# Designing a minibinder against an Ipomoea R1-A-like protein

Target, late blight resistance protein R1-A-like from Ipomoea (possibly one domain of it): MPREITDLVHLRYLALSTISSLYEFRFFKLKKLVTFIVTSWMEKCPLQLPCDILDLPQLRHLHVDKRCSQYLPCLVKKDLQTLYWLKVAISDANPNFEMVPNLRELGIFIEGQLAPSYLGSLVYLHRLEKLKFEVGRVEHFYLPTGFPPNLKKLTLRYTYLPWKEMDTIGKLPHLEVLKLKDFAFCGPTWEPSKQGFRKLKALLISCSNLKHWNASSNHFPVLERLVLRYCWELKQVPIKFAKIGTLNLIVLECCYSSLVSSAMLISSAKSGTLMGKAPLLVRKVGTKVELPIIESSEEEMMKADKSVLKNLKKLFW

Starting binder, 64 residues: MKFEKAKKKKPEKLEFLDDEFLDIDDLDLSNPEFFEWFAGRNGLPFYADEETGTFIALAFDEDD

In silico complex, binder last:
């Protein structure tokens, strides 16, 4: 990449996908930059960034590779709305999220061991709507003692939590989307508490050893979409999910045939009471370029950006 | 266009693809086919540098 790119001092957007180090680039010259994105298309590459990217005066959206650790600023950055990925390690000072008070999206990449109180300032993120945790090399991950009060979307990946900790997440009063990726929770049995998940519309579980999901409709009263991928031990969707009036999509990828059969039974039970509303669609995915939405739910996804969504799902196989 | 007022237009149209889709992360620009699609979708000029293995999408403020 030519170093002269930092001479384009009027840039507002810069997105890079690279395998080369960017450490010597003078990105601080891009005083008008609003959005900065740096990713790599190669898992093992010498990707590095200069350490002062968050000092850019007009920056609102930063998304950098997890290898490119970022520290929170020493001074308040009111304009920052998106930060991926904040790297947090055992030797780092406690992050003070009061320095980024208007943050709407945050991704935290965790390495090393952390005390449970380490992320205590998350409660000050009153505007945060989306939070992601991904865990690298740790001995033990702990959920934060408090969450952003208005959080709507939560993703956990490689957190290896026991299912009993899900009750803490279920108490989040505004949570609408929950994604549990790659052993985010572990163990054979999940029995949710009676009062959780009041606003949860979408649940994804990917790569899980869950075997017994002891749940009913009152545990997920407004659930609309359920996605289960690579849930190798799960043999049934909870049959009482047939009573969830809002449930309109179940996607199953690389799961037991009994799980698929149970989802079909739920769909049949709901069809018997259908009133011209959106039926429950069940999709099984198991071939090379199979995203369920690409194959048969195009009409359910007819929003202004549907063509974008189809392409994205195709790129993810 | 050395200095232009920002239109209230799509700094967020890239929008980091609001995560309404259960099976897609917002910013998987690590996939080269997705990066090229992303640049085209957002009207960003796309450049490739084979020597460094770098794909570039960039924009200035839109004035029209």
């Amino acid at each position: 990449m030519p170093r002269e790119i930092t001479d384009l001092v009027h840039l507002r957007y810069l997105a890079l996908s690279t395998i080369s180090s960017l450490y010597e680039f003078r990105f601080f010259k891009l005083k008008k930059l609003v959005t900065f994105i740096v990713t790599s298309w190669m898992e093992k590459c010498p990707l590095q960034l200069p350490c002062d990217i968050l000092d850019l005066p007009q920056l609102r959206h930063l998304h950098v590779d997890k290898r490119c650790s970022q520290y929170l600023p020493c001074l308040v950055k009111k304009d920052l709305q998106t930060l991926y990925w904040l790297k947090v390690a055992i030797s780092d000072a406690n992050p003070n999220f009061e320095m980024v008070p208007n943050l709407r999206e945050l991704g935290i990449f965790i390495e090393g061991q952390l005390a449970p109180s380490y992320l205590g300032s998350l409660v000050y993120l009153h505007r945060l709507e989306k939070l992601k945790f991904e865990v690298g090399r740790v001995e033990h991950f702990y959920l934060p003692t408090g969450f952003p009060p208005n959080l709507k979307k939560l993703t956990l990946r490689y957190t290896y939590l026991p299912w009993k900790e899900m009750d803490t997440i279920g108490k989040l009063p505004h949570l609408e989307v929950l994604k549990l990726k790659d052993f985010a929770f572990c163990g054979p049995t999940w029995e949710p508490s009676k009062q959780g998940f009041r606003k949860l519309k979408a649940l994804l579980i990917s790569c899980s050893n869950l075997k017994h999901w002891n749940a009913s409709s009152n545990h997920f009263p407004v659930l609309e979409r359920l996605v289960l991928r690579y849930c190798w031990e799960l043999k049934q969707v909870p049959i009482k999910f047939a009573k969830i009036g809002t449930l309109n999509l179940i996607v199953l990828e690389c799961c037991y045939s009994s799980l698929v059969s149970s989802a079909m039974l739920i769909s049949s039970a709901k069809s018997g009471t259908l009133m011209g509303k959106a039926p429950l669609l069940v999709r099984k995915v198991g071939t090379k370029v199979e995203l369920p939405i690409i194959e048969s739910s195009e009409e359910e996804m007819m929003k202004a950006d549907k063509s974008v969504l189809k392409n994205l799902k195709k790129l993810f196989w | 266009m050395k200095f232009e007022k920002a239109k209230k237009k799509k700094p967020e149209k890239l929008e980091f693809l609001d995560d309404e889709f259960l099976d897609i992360d917002d910013l998987d620009l690590s996939n080269p086919e997705f990066f090229e699609w992303f640049a085209g979708r957002n009207g960003l000029p796309f450049y490739a540098d084979e020597e460094t293995g770098t794909f570039i999408a960039l924009a200035f403020d839109e004035d029209d």

The site consists largely of target strands. The binder's second strand pairs, backbone to backbone, with the target between Arg12 and Ser17, while an acidic binder loop reaches target Lys132, Lys179 and Lys181.

All structures and binding outcomes here are computed predictions, not measurements. Each variant is made from, and compared with, the best design so far, called the template.

## 1. What does Asp23Leu/Gly53Val/Ile56Tyr do?

Prediction: Computed binding goes down. In the template, Asp23 grazes target Lys179, the Gly53 backbone hydrogen-bonds to target Trp41, and Ile56 rests against target Met1, Ile5 and Leu16. Bulkier residues may crowd the paired strand, but the variant cannot be placed reliably, and no single replacement can be blamed.

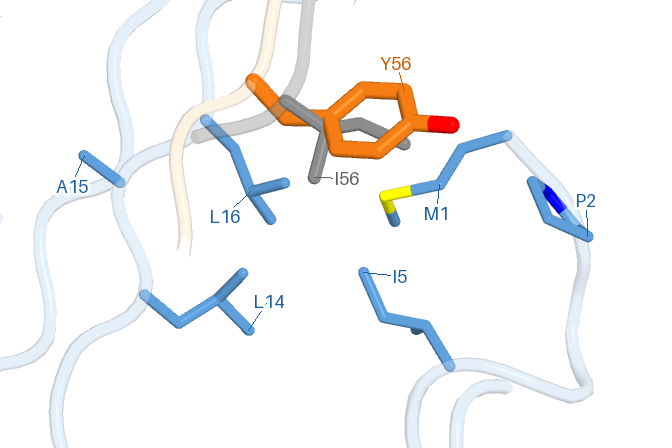
Ile56Tyr, with the old side chain gray, the new one orange, and target residues including Met1, Ile5 and Leu16 blue. These views use one predicted model apiece and draw its polar contacts as dashes; only those that persist from model to model count as bonds in the text.

## 2. How does Phe3Tyr/Asp23Pro fare?

Prediction: The pair is predicted to weaken binding, and the binder's position becomes uncertain. Phe3 has no stable target contact and Asp23 only a marginal one, so the contacts explain little. Proline may restrict the loop, or the lost charge may matter near the target's lysines.

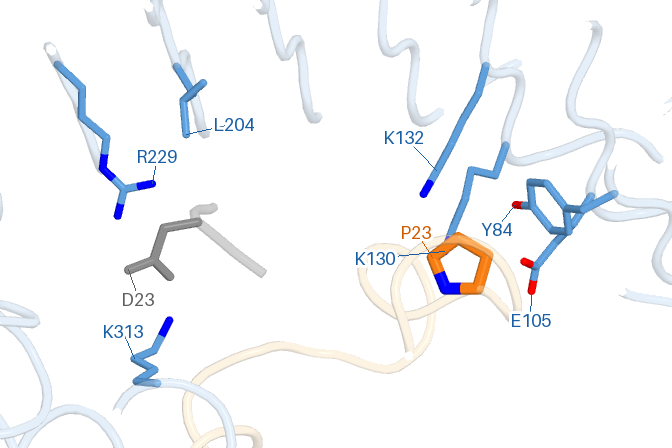
Asp23Pro, overlaid on the template's pose, with target residues including Lys130 and Lys132.

## 3. What follows from Phe55Lys?

Prediction: The modelled interface improves, and this variant becomes the template. Lys55 keeps the backbone hydrogen bond with target Ser17 but gives up the ring's packing against target Ser17 and Trp41. The binder shifts: its Gly53 loses the bond to Trp41, and its Asp23 gains a salt bridge with target Lys130. The benefit may come from this repositioning.

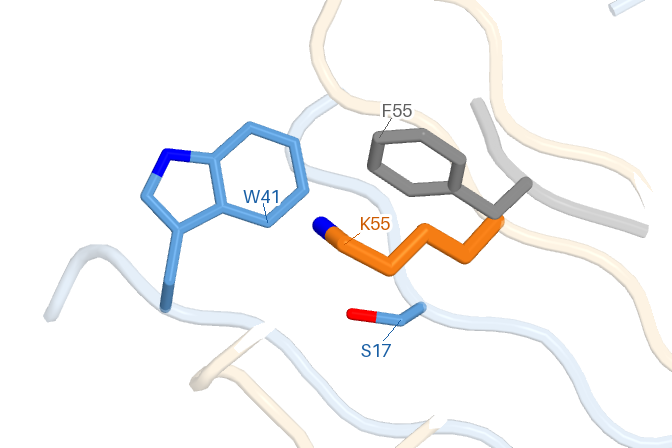
Phe55Lys beside target Ser17 and Trp41.

## 4. What happens with Ile24Met/Ala57Lys/Asp61Thr?

Prediction: Computed binding drops sharply, leaving no dependable model of the complex. In the template, Ile24 lies against target Ile37 and His63, Ala57 pairs with the backbone of target Ala15, and Asp61 touches target Arg12. A long, charged lysine may fit poorly in the middle of the paired strand, though its effect is not isolated.

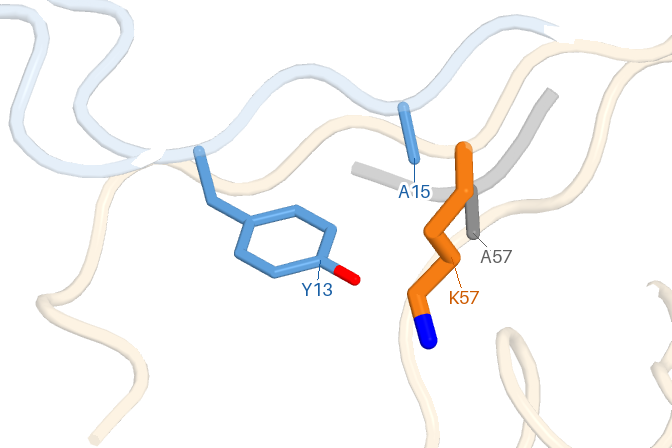
Ala57Lys beside target Tyr13 and Ala15.

## 5. What is the effect of Leu17Tyr/Phe60Leu?

Prediction: The predicted affinity increases, and both replacements are kept. In the loop, Leu17 only brushes target Val227 and Arg229, whereas the larger Tyr17 settles against Val227. On the strand, Leu60 retains target Leu11 but loses phenylalanine's contacts with target Leu8 and His10, while binder Asp61 gains a backbone hydrogen bond with His10. Either replacement could supply the gain.

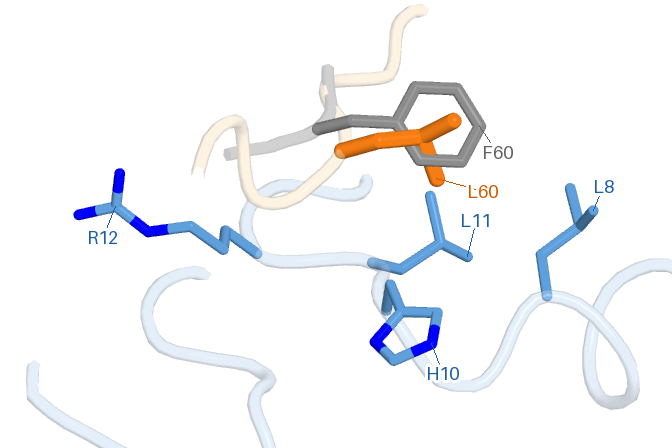
Phe60Leu with target Leu8, His10, Leu11 and Arg12.

## 6. How does Leu58Gln compare?

Prediction: The modelled interface deteriorates. Both residues touch target Leu11 from the binder's second strand, but a polar amide is probably a poorer partner for that hydrophobic side chain. Elsewhere, binder Phe35 and Lys55 gain packing, while Phe21 loses target Val177.

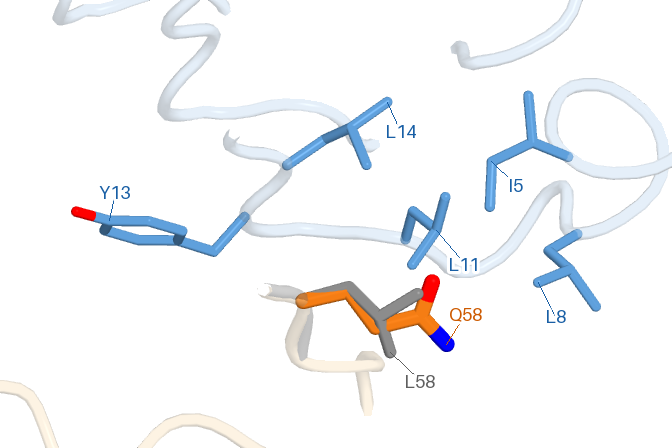
Leu58Gln with target residues including Ile5, Leu8 and Leu11.

## 7. What does Phe16Arg do?

Prediction: This replacement is predicted to weaken binding. Phe16, in the loop, lies against target Arg283, whereas Arg16 meets target Val285 instead, perhaps because like charges repel. Binder Tyr17 and Phe21 also lose their respective contacts with target Val227 and Val177.

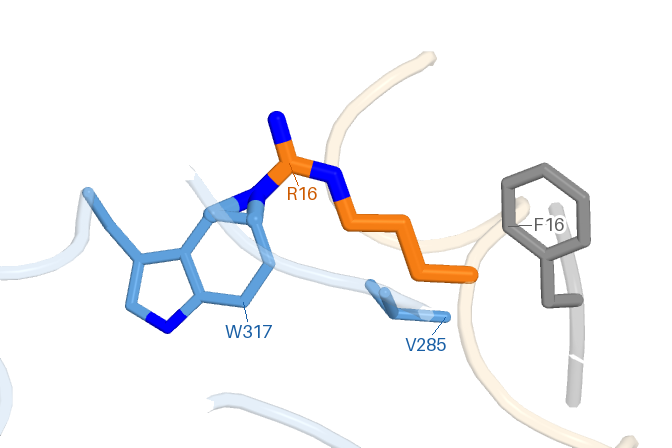
Phe16Arg with target Val285 and Trp317, the old binder overlaid on the new pose.

## 8. What happens with Asp26Lys?

Prediction: The predicted affinity decreases greatly. Asp26, in the acidic loop, forms salt bridges with target Lys179 and Lys181, and with lysine there the binder has no reliable placement. Reversing the charge probably turns attraction into repulsion.

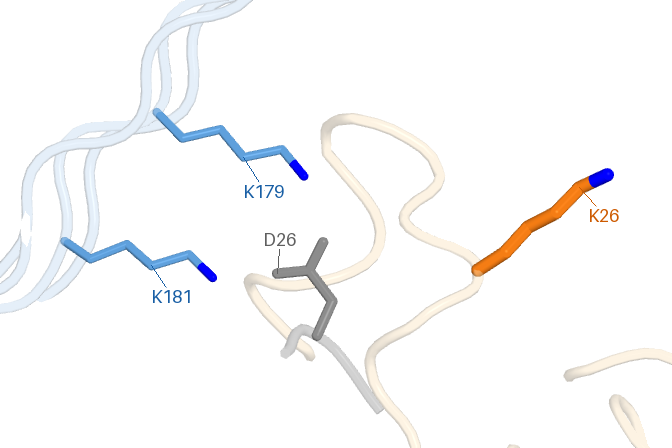
Asp26Lys, overlaid on the template's pose, with target Lys179 and Lys181.

## 9. How does Asn42Phe fare?

Prediction: Computed binding goes down steeply. This helix position only skims target Tyr13 with either side chain, so the ring adds little packing. Binder Glu20 loses its backbone hydrogen bond to target Lys153 and Phe21 loses target Val177, but other loop contacts appear. These changes do not explain so large a drop.

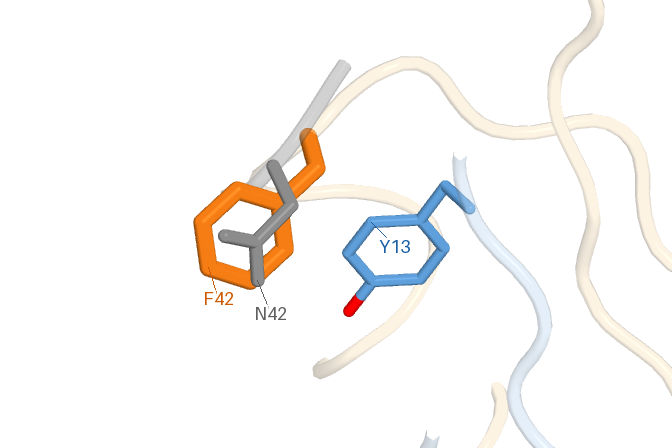
Asn42Phe beside target Tyr13.

## 10. What follows from Ile24Ser?

Prediction: The predicted affinity decreases. Ile24 fits against target Ile37 and His63, while Ser24 offers a hydrogen bond to His63 instead. That bond apparently does not repay the lost nonpolar surface, even with extra packing by binder Asp25 and Lys55.

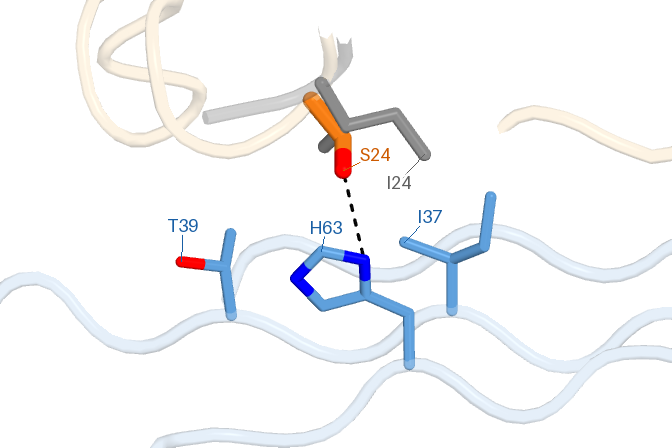
Ile24Ser with target Ile37, Thr39 and His63.

## 11. What is the effect of Leu60Asp?

Prediction: The modelled interface deteriorates severely. Asp60 still touches target Leu11 and adds target His10, but holding a charge against leucine is probably costly where phenylalanine and leucine both fit. Binder Asp61 loses its packing against His10, and binder Tyr17 and Glu20 also lose contacts.

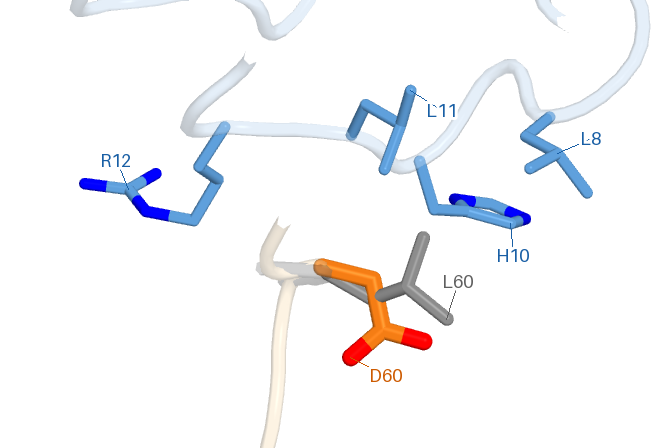
Leu60Asp with target Leu8, His10, Leu11 and Arg12.

## 12. How does Pro45Leu compare?

Prediction: Computed binding goes up, and Leu45 joins the template. Neither residue, in the binder's first strand, has a lasting contact with the target. Leucine can donate a backbone hydrogen bond that proline cannot, so it may help the binder's own sheet. Binder Phe35 and Lys55 gain packing against target Ala15 and Ser17 respectively, while binder Glu20 and Phe21 lose contacts.

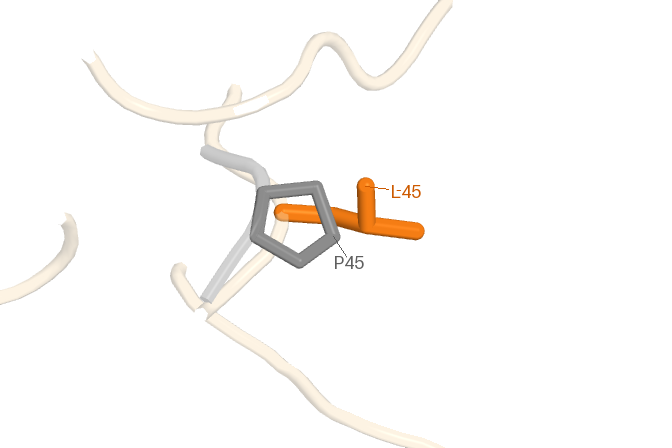
Pro45Leu, with no target residue near enough to draw.

## 13. What does Pro32Glu do?

Prediction: It is predicted to weaken binding greatly. Pro32, in the helix, has no stable target contact in the template, whereas Glu32 hydrogen-bonds to target Ser17 and touches target Trp41. Other contacts appear too, but binder Ile24 loses target Ile37 and His63, and binder Asp25 its hydrogen bond to His63. Proline may hold the preceding loop in a shape worth more than the new contacts.

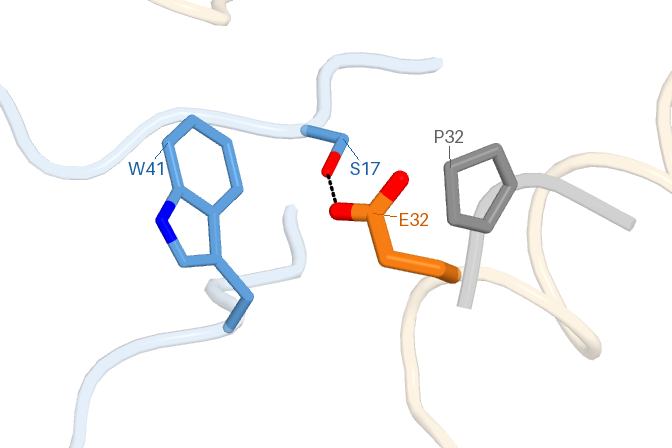
Pro32Glu with target Ser17 and Trp41, the old binder overlaid on the new pose.

## 14. What happens with Lys13Asp?

Prediction: Computed binding is essentially unchanged, and the template stays. Lys13, in the loop, leans on target Trp317, while Asp13 has no regular partner on the target. That contact therefore seems dispensable.

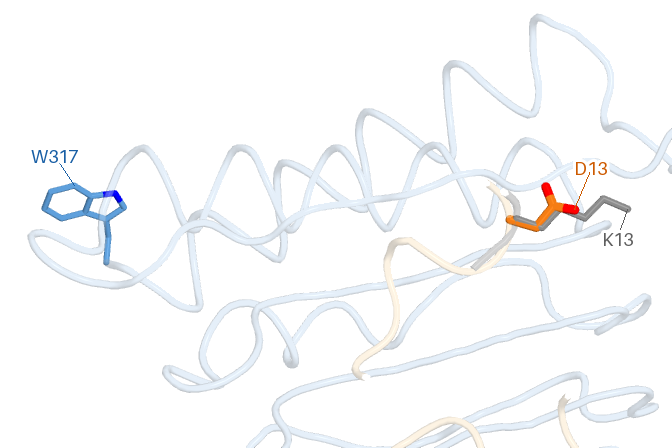
Lys13Asp with target Trp317.

## 15. How does Gly43Asp fare?

Prediction: The predicted affinity decreases. Neither residue at this loop position holds a target contact. Binder Tyr17 trades packing against target Val251 for a hydrogen bond to target Glu253, which suggests an indirect effect, but the cause is unclear.

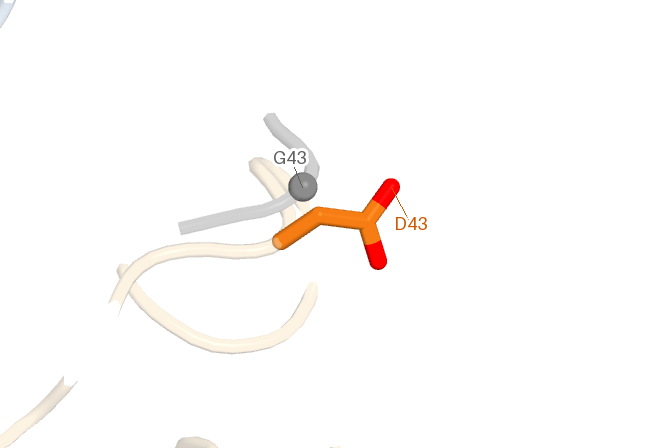
Gly43Asp, with no target residue near enough to draw.

## 16. What follows from Lys13Asp/Phe34Glu/Gly43Asp?

Prediction: The modelled interface improves, and all three replacements enter the template. None of the new residues contacts the target steadily. The contact with target Trp317 goes, and binder Phe21 regains target Val177. Alone on the same template, Lys13Asp is neutral and Gly43Asp unfavorable, which points to Phe34Glu in the helix, by itself or in combination. Added negative charge may suit this basic site, though charge alone cannot explain all three results.

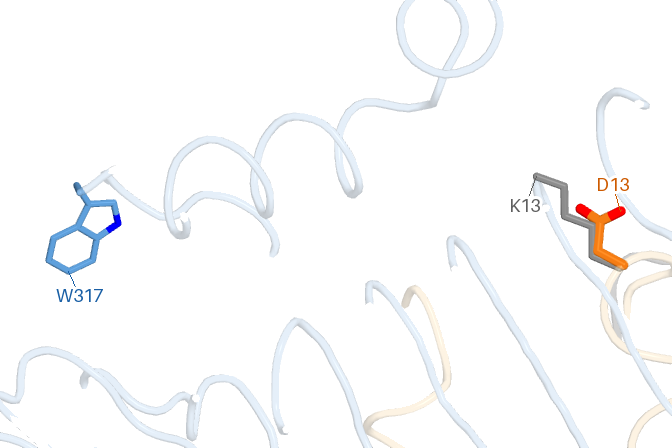
Lys13Asp in the triple variant, with target Trp317.

## 17. What is the effect of Phe16Asp/Ser30Asp?

Prediction: Computed binding goes down. Asp16 keeps the contact with target Arg283, adds a salt bridge to it and reaches target Val285. Loop position 30 touches target Trp41 as either serine or aspartate. However, binder Phe21 loses target Val177 and Ile56 loses target Ile5. These hydrophobic losses may outweigh the salt bridge, though the two replacements cannot be separated.

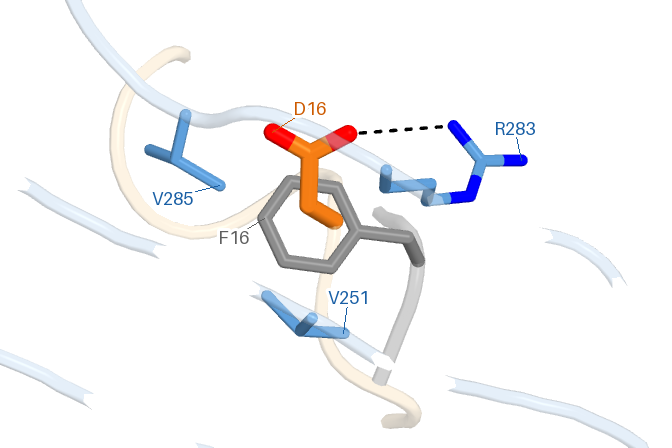
Phe16Asp with target Val251, Arg283 and Val285.

## Which design is best overall?

Variant 16 carries Lys13Asp/Leu17Tyr/Phe34Glu/Gly43Asp/Pro45Leu/Phe55Lys/Phe60Leu. Its predicted binding is far better than the starting design's, and its interface is modelled with confidence.

Final sequence: MKFEKAKKKKPEDLEFYDDEFLDIDDLDLSNPEEFEWFAGRNDLLFYADEETGTKIALALDEDD

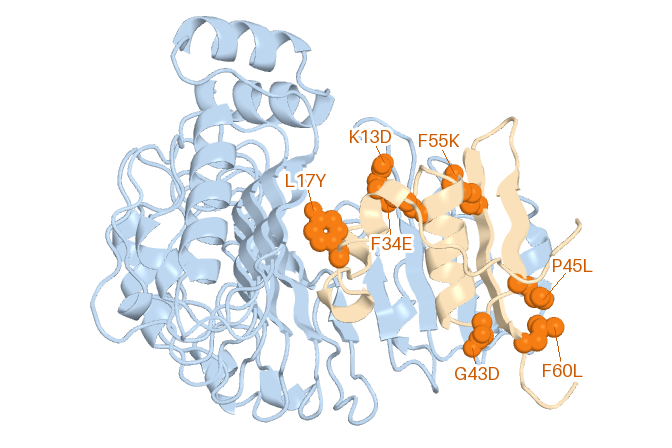
The final complex, with the target pale blue, the binder pale orange and side chains that differ from the start as orange spheres.

## What does this target want from a binder?

The predictions favor a binder strand, residues 55 to 61, whose backbone pairs with the target between His10 and Ser17. Hydrophobic side chains suit binder positions 56, 58 and 60: Ile56 covers target Met1, Ile5 and Leu16, while Leu58 and Leu60 meet target Leu11.

They also favor a loop that mixes acidic and nonpolar residues. Binder Asp23, Asp25 and Asp26 form salt bridges across target Lys130, Lys132, Lys179 and Lys181. Ile24 supplies packing against target Ile37 and His63, Phe16 lies against target Arg283, and the rings of Tyr17 and Phe21 cover the hydrophobic patch around target Val227.

The models disfavor positive charge at binder positions 16 and 26, polar replacements at 24, 58 and 60, phenylalanine at 42 and glutamate in place of Pro32. New hydrogen bonds or salt bridges do not ensure better predicted binding when hydrophobic packing is lost, whereas a residue away from the target, such as binder Leu45, can improve it.